Q: What chemical problem does this site on 6-carboxy-5,6,7,8-tetrahydropterin synthase pose for a nanobody?

A: It centres on a polar, glutamate-rich helix with neighbouring loops and strands. Covering such groups displaces water, so a binder needs to offer replacement hydrogen bonds. All structures and binding outcomes here are computed, with no measurements behind them.

Q: The target sequence is: MKEKFISTKVFDGYSTVFRQWRAEETHCKYLHGYGVSFLITFEGELDERNWVWDFGGMKRAKGTIDGKSPKDWMDYMFDHTLVVAEDDPYAYAFKKMDEAGVAQVRIVPAVGAERFAQFVFTKVDEFVQEETEGRVSVRRVEFRENNKNSAIYEPR
The starting nanobody is: QVQLVESGGGLVQAGDSLRLACAASGITSNIVAMGWFRQAPGKEREYIARIFSTSGRAYYADSVKGRYTISRDNAKNTAYLQMNSLKPEDTANYYCAARRAGSWGSPNDAYAYWGQGTQVTVSS

Predicted complex (target, then binder):
Amino acid sequence: MKEKFISTKVFDGYSTVFRQWRAEETHCKYLHGYGVSFLITFEGELDERNWVWDFGGMKRAKGTIDGKSPKDWMDYMFDHTLVVAEDDPYAYAFKKMDEAGVAQVRIVPAVGAERFAQFVFTKVDEFVQEETEGRVSVRRVEFRENNKNSAIYEPR
Amino acid sequence: QVQLVESGGGLVQAGDSLRLACAASGITSNIVAMGWFRQAPGKEREYIARIFSTSGRAYYADSVKGRYTISRDNAKNTAYLQMNSLKPEDTANYYCAARRAGSWGSPNDAYAYWGQGTQVTVSS
Repeated sequence: MKEKFISTKVFDGYSTVFRQWRAEETHCKYLHGYGVSFLITFEGELDERNWVWDFGGMKRAKGTIDGKSPKDWMDYMFDHTLVVAEDDPYAYAFKKMDEAGVAQVRIVPAVGAERFAQFVFTKVDEFVQEETEGRVSVRRVEFRENNKNSAIYEPR
Repeated sequence: QVQLVESGGGLVQAGDSLRLACAASGITSNIVAMGWFRQAPGKEREYIARIFSTSGRAYYADSVKGRYTISRDNAKNTAYLQMNSLKPEDTANYYCAARRAGSWGSPNDAYAYWGQGTQVTVSS
């Protein structure tokens, strides 16, 4: 059996706004600004350099995630952005704010700490599997919304 | 948890085209890729194409690049393999397979779900 190794990469320093529109009985139904970070855990076999994989590829692999490098895609989605669930009843109003130049709106299938972890997992797992021809995959993603709270998506 | 059913195989002449379909059912939310393999009599199974579920990015083996196109319909959970300019050496049993999200390893070892196969025969 081949040995499995684990390595991690953090993306942090993001200023992200979102709301959980179904949370009617909490303040989470209102838009909030969050200091957001992601911890991405990779697993697989080492390459000939004894690496799980080269993290510099997050910047160099242009055009791999929605026409961007993984780093640029993370920045595009979460840095100074208003992230809106596609089924939010106010999605149209938020899009008008973007058209007016007062918000950078990003539409996603669902919002929330757990769903952001899953969203990033899905994009990065395909990327790293392509880059390594399947030698490496994403094991889990942790989304951190502040110094106290985080959520993990781990499909196993 | 995931069932794969291939269709569209058959007997064609060299130079013809054929389109295979692979319908996935069951719990498909954790599938990162759908792929196609083929196995000719007395030969090892060959990994020939794969499409990622989210990005739609495709891979093709050199043996089929330029002649085959993989695509998918997310609403139907179905992958398609359009095979053009078929040659007698493309004769094989074609298998659809699905790979779980977060799995790692070579393609020949990493696909968890397999269809029963559909025969493609190309006569000269």
Numbering each chain sequentially, rather than by an antibody scheme, how do they meet?

A: CDR2 lies against the target helix around E126 and E130, while CDR3 reaches Q129 and the adjoining loop and strands. This design is the initial incumbent, the best so far, from which a variant is made and against which it is judged.

Q: What happens with F52G, R99Y and G102V in the binder?

A: The variant is predicted to bind far worse. In the incumbent, F52 rests against target E126, Q129 and E130, R99 hydrogen-bonds to target Q129 and G134, and the G102 backbone bonds to target D125, S137 and R156. No reliable pose emerges, so lost packing and crowding by valine are only possible causes.

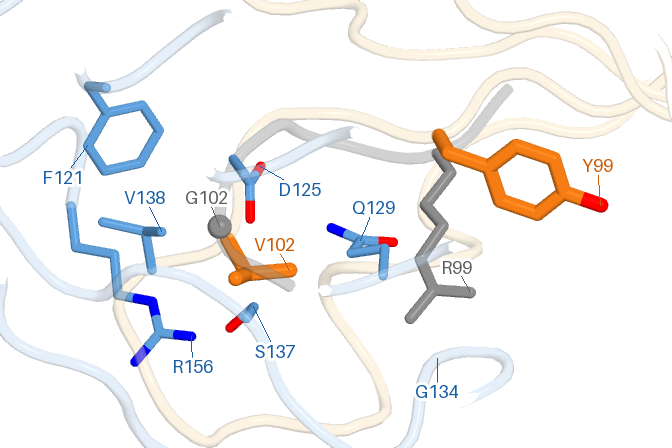
G102V and R99Y are overlaid on the incumbent's pose near target D125, Q129 and S137, with old side chains gray, new ones orange and target residues blue. Throughout, dashed lines are the polar contacts of just the one model drawn; the text follows the consensus of the predictions, so the two can differ.

Q: What about S103G with W104R?

A: This pair is predicted to bind much worse. The S103 backbone bonds to target Q129 and S137, and W104 lies across target K4, E43, G44, E45 and V136. The variant cannot be placed confidently, but arginine may be a poor substitute for that broad ring, even beside glutamates.

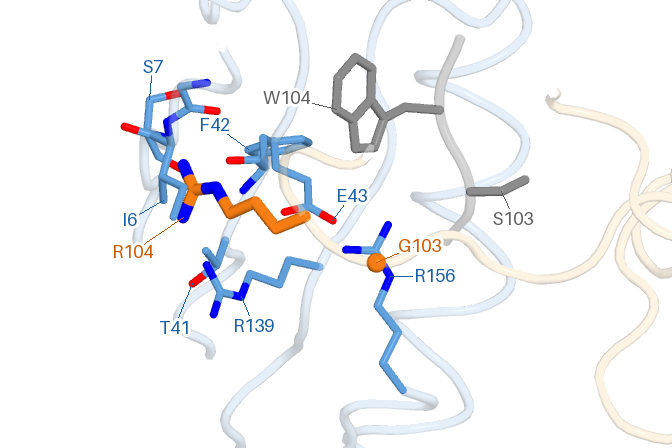
W104R and S103G are overlaid on the incumbent's pose near target E43, R139 and R156.

Q: And S103T with P107L?

A: It is predicted to bind better, and both mutations enter the incumbent. L107 packs against target E133, which proline only grazed. T103 keeps the backbone bond to target Q129 but loses that to S137. Binder Y59 gains packing and a hydrogen bond with target E130, while F52 and T54 lose packing against target Q129 and T122, respectively. The gains may outweigh the losses, though neither mutation can take sole credit.

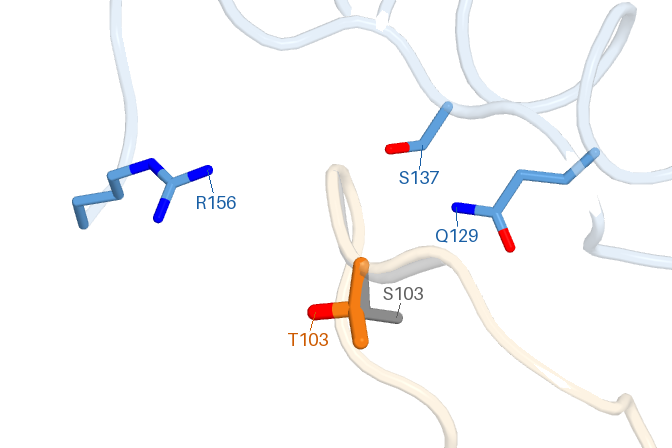
S103T is shown with target Q129, S137 and R156.

Q: How do V32L and S55I fare?

A: They are predicted to make binding far worse. Both incumbent residues meet target E126, V32 through packing and S55 through backbone and side-chain hydrogen bonds. The new arrangement is uncertain, but isoleucine lacks a hydroxyl and could leave the carboxylate short of a partner.

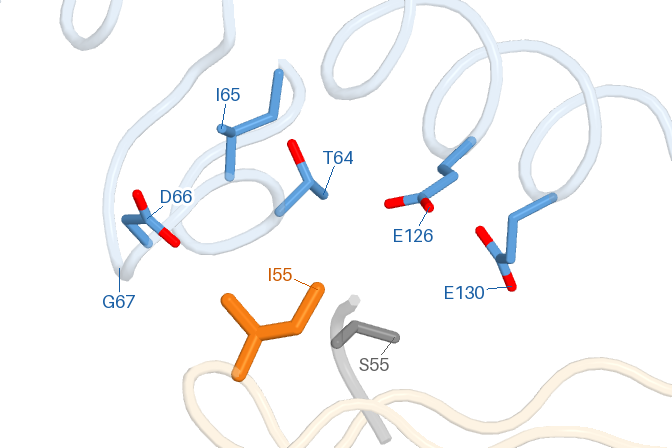
S55I is shown with target T64, E126 and E130.

Q: What do F52H and W104V do?

A: The nanobody is predicted to bind much worse, with no dependable pose. F52 covers target E126 and E130, and W104 covers the patch around target G44. Smaller replacements plausibly sacrifice packing in both places.

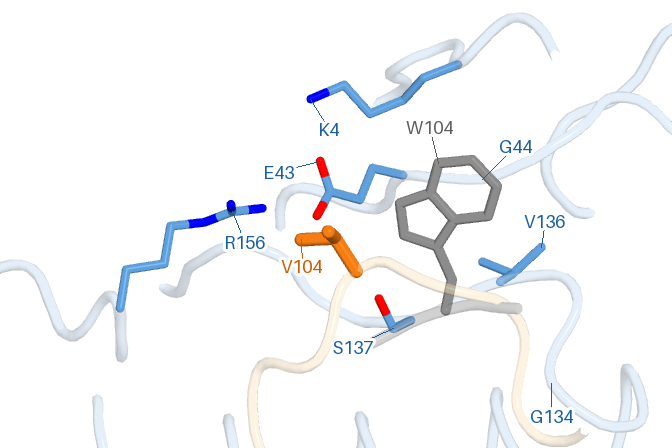
W104V is overlaid on the incumbent's pose near target K4, E43 and G44.

Q: Suppose the mutations are F52Y, R57Y and T103L?

A: That combination is predicted to bind far worse. R57 packs and forms a salt bridge with target E130 and bonds to the target T64 backbone. Tyrosine cannot supply that charge. With no trustworthy pose, however, disturbed F52 packing or loss of the T103 bond to target Q129 could also matter.

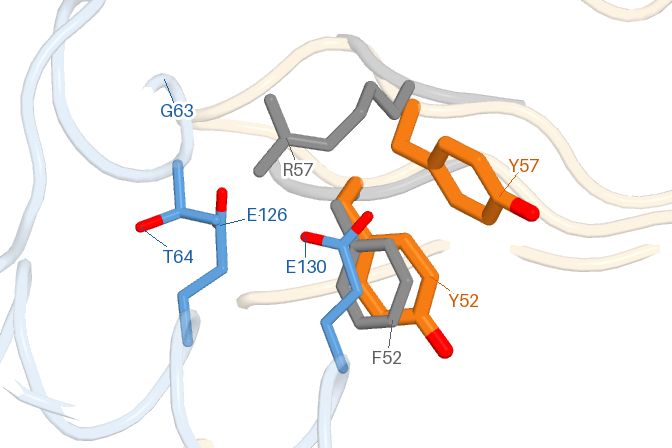
R57Y and F52Y are overlaid on the incumbent's pose near target T64, E126 and E130.

Q: And R57Y with R100K?

A: This too is predicted to bind far worse and has no settled pose. R100 only brushes target Q129 and R156, and lysine preserves its charge. Suspicion therefore falls on losing the R57 salt bridge, although R57Y is not isolated.

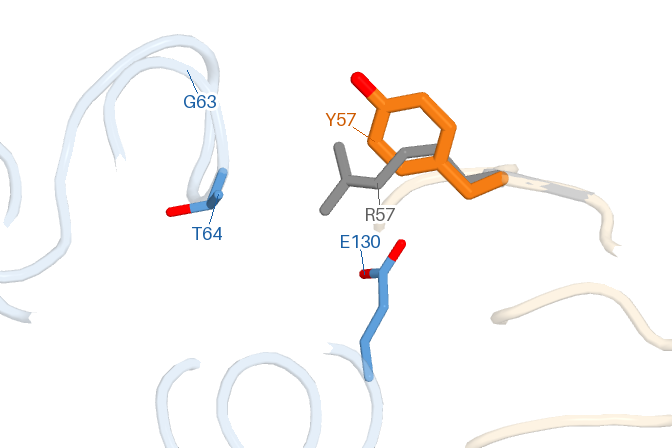
R57Y is overlaid on the incumbent's pose near target G63, T64 and E130.

Q: What comes of R100D and A101K?

A: Predicted binding is much worse. Both original residues make only glancing contact, A101 with target F121, D125 and Q129. Those contacts do not explain the drop, and the variant offers no reliable geometry.

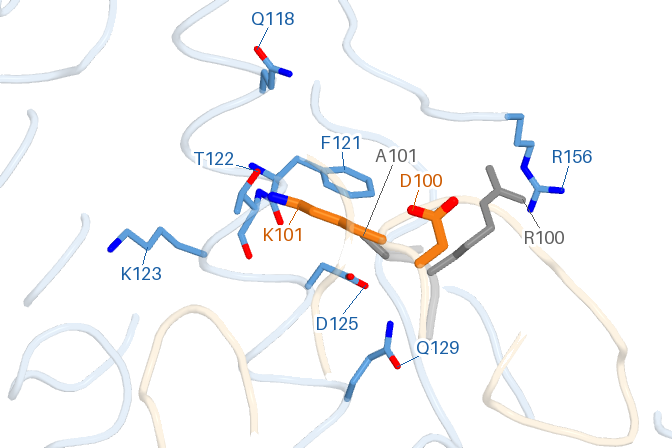
A101K and R100D are overlaid on the incumbent's pose near target F121, D125 and R156.

Q: How about A101R with L107P?

A: The variant is predicted to bind far worse, and its placement is uncertain. Restoring proline presumably gives up the packing on target E133. Arginine at 101, like lysine, might fit poorly despite the nearby acidic target D125, but neither appears alone.

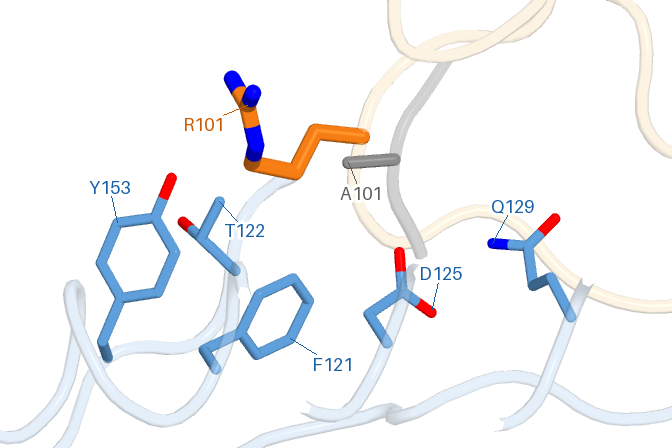
A101R is shown with target F121, T122 and D125.

Q: What about A33L, T54L and A101Y?

A: This set is predicted to bind better and is carried forward. Y101 packs against target T122 and D125, suggesting that its ring fills space alanine left open. L54 loses threonine's side-chain bond to target E126 but packs against it, retaining the backbone bond and the contact with target K123. Binder position 33 has no steady contact before or after, and W104 loses packing against target V136. The individual contributions remain unresolved.

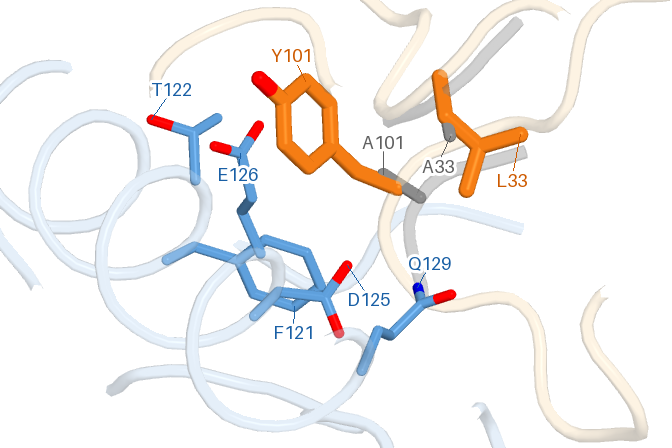
A101Y and A33L are shown with target F121, T122 and D125.

Q: What follows from F52N and Y59K?

A: The pair is predicted to bind much worse. Both original rings lie against target E130, with F52 also covering E126 and Y59 donating a hydrogen bond. No clear pose remains, possibly because that aromatic cover is gone.

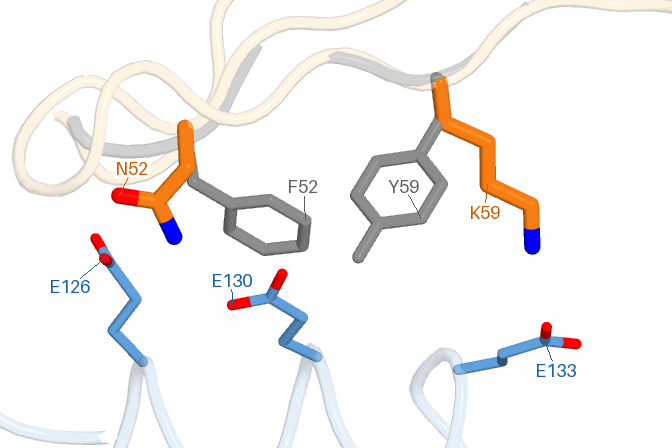
F52N and Y59K are overlaid on the incumbent's pose near target E126, E130 and E133.

Q: And R99S with S106Q?

A: It is predicted to bind far worse, without a reliable pose. R99 hydrogen-bonds to target Q129, whereas S106 merely skims target E133. Serine at 99 is probably too short to keep the bond, though glutamine at 106 may also interfere.

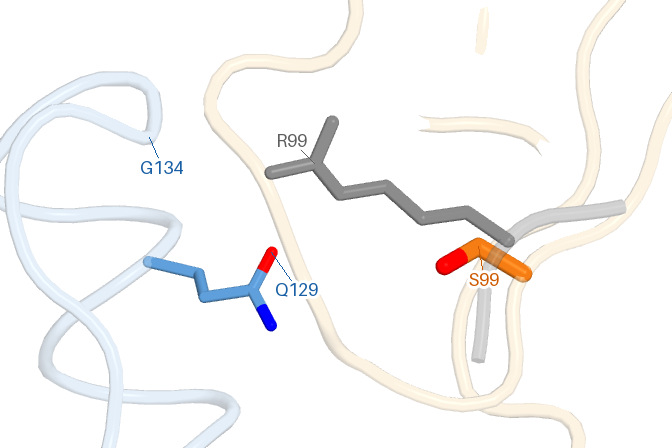
R99S is overlaid on the incumbent's pose near target Q129 and G134.

Q: How does L54Q with A110V compare?

A: It is predicted to bind better and becomes the incumbent. Q54 retains leucine's packing against target K123 and E126 and its backbone bond, while adding hydrogen bonds to target K123 and the T122 backbone. Binder S53 loses its backbone bond to target E126, and position 110 has no steady contact either way. Glutamine's reach and polar tip are a plausible explanation, but V110 could contribute indirectly.

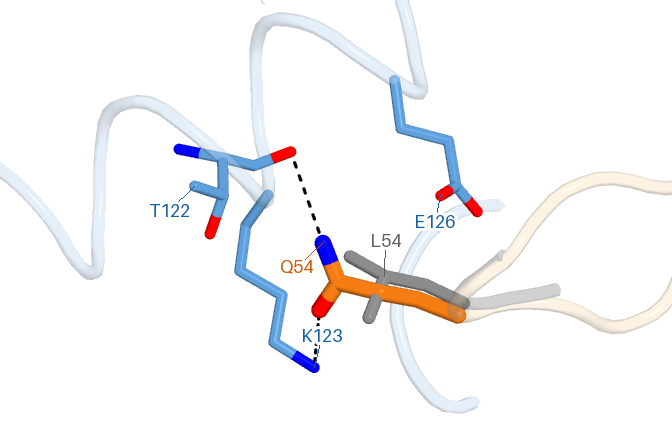
L54Q is shown with target T122, K123 and E126.

Q: What do R57M, R100F and G102K give?

A: They give a variant predicted to bind much worse, with uncertain placement. Methionine cannot keep the salt bridge to target E130, and lysine may crowd the spot where the G102 backbone bonds to target D125. R100 has little contact to lose.

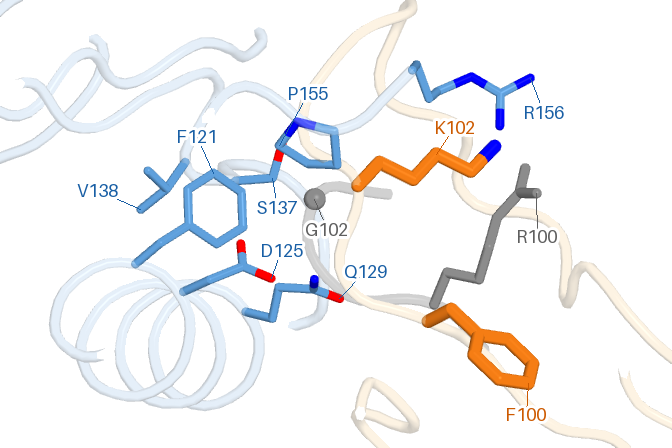
G102K and R100F are overlaid on the incumbent's pose near target D125, Q129 and R156.

Q: And S53Q with S106I?

A: These are predicted to make binding far worse. The serines only graze target E126 and E133, respectively, so their contacts do not explain it. Larger side chains might distort the loops, but no dependable pose shows this.

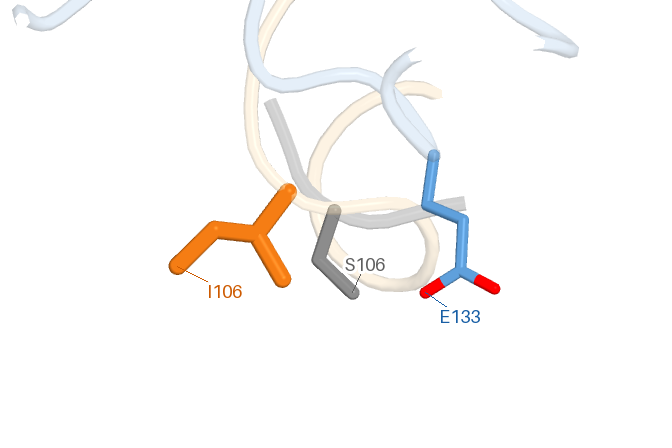
S106I is overlaid on the incumbent's pose near target E133.

Q: Which design comes out best overall?

A: The one carrying A33L, T54Q, A101Y, S103T, P107L and A110V. It is predicted to bind far better than the start, with a confidently modelled interface.
Its sequence is: QVQLVESGGGLVQAGDSLRLACAASGITSNIVLMGWFRQAPGKEREYIARIFSQSGRAYYADSVKGRYTISRDNAKNTAYLQMNSLKPEDTANYYCAARRYGTWGSLNDVYAYWGQGTQVTVSS

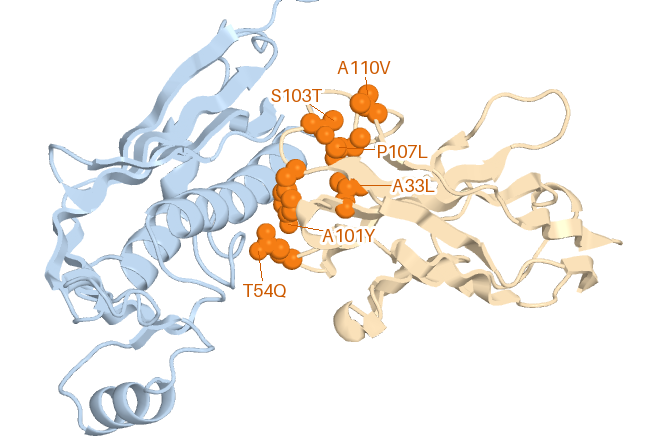
The final complex shows the target in pale blue and the binder in pale orange, with side chains changed from the start as orange spheres.

Q: What does this target want from a binder?

A: The predictions favor combining packing with polar partners along the helix. Target E126 takes nonpolar cover from binder V32 and F52 and a hydroxyl from S55. Target E130 takes the charge of R57 and the rings of F52 and Y59. Binder Q54 offers a long, neutral polar side chain to target T122 and K123.

In CDR3, they favor a long donor, R99, for target Q129; an aromatic Y101 against target F121, T122 and D125; a broad W104 against target K4, G44, E45 and R135; and an aliphatic L107 against target E133 and G134. Binder G102 and G105 supply backbone bonds to target D125 and G134.

Because the mutations come in groups, each preference is an inference. Together, the predictions argue against shrinking the binder's contact rings, removing its partners for E126, Q129 or E130, placing a positive charge at 101, or enlarging G102 and the interface serines at 53, 55 and 106.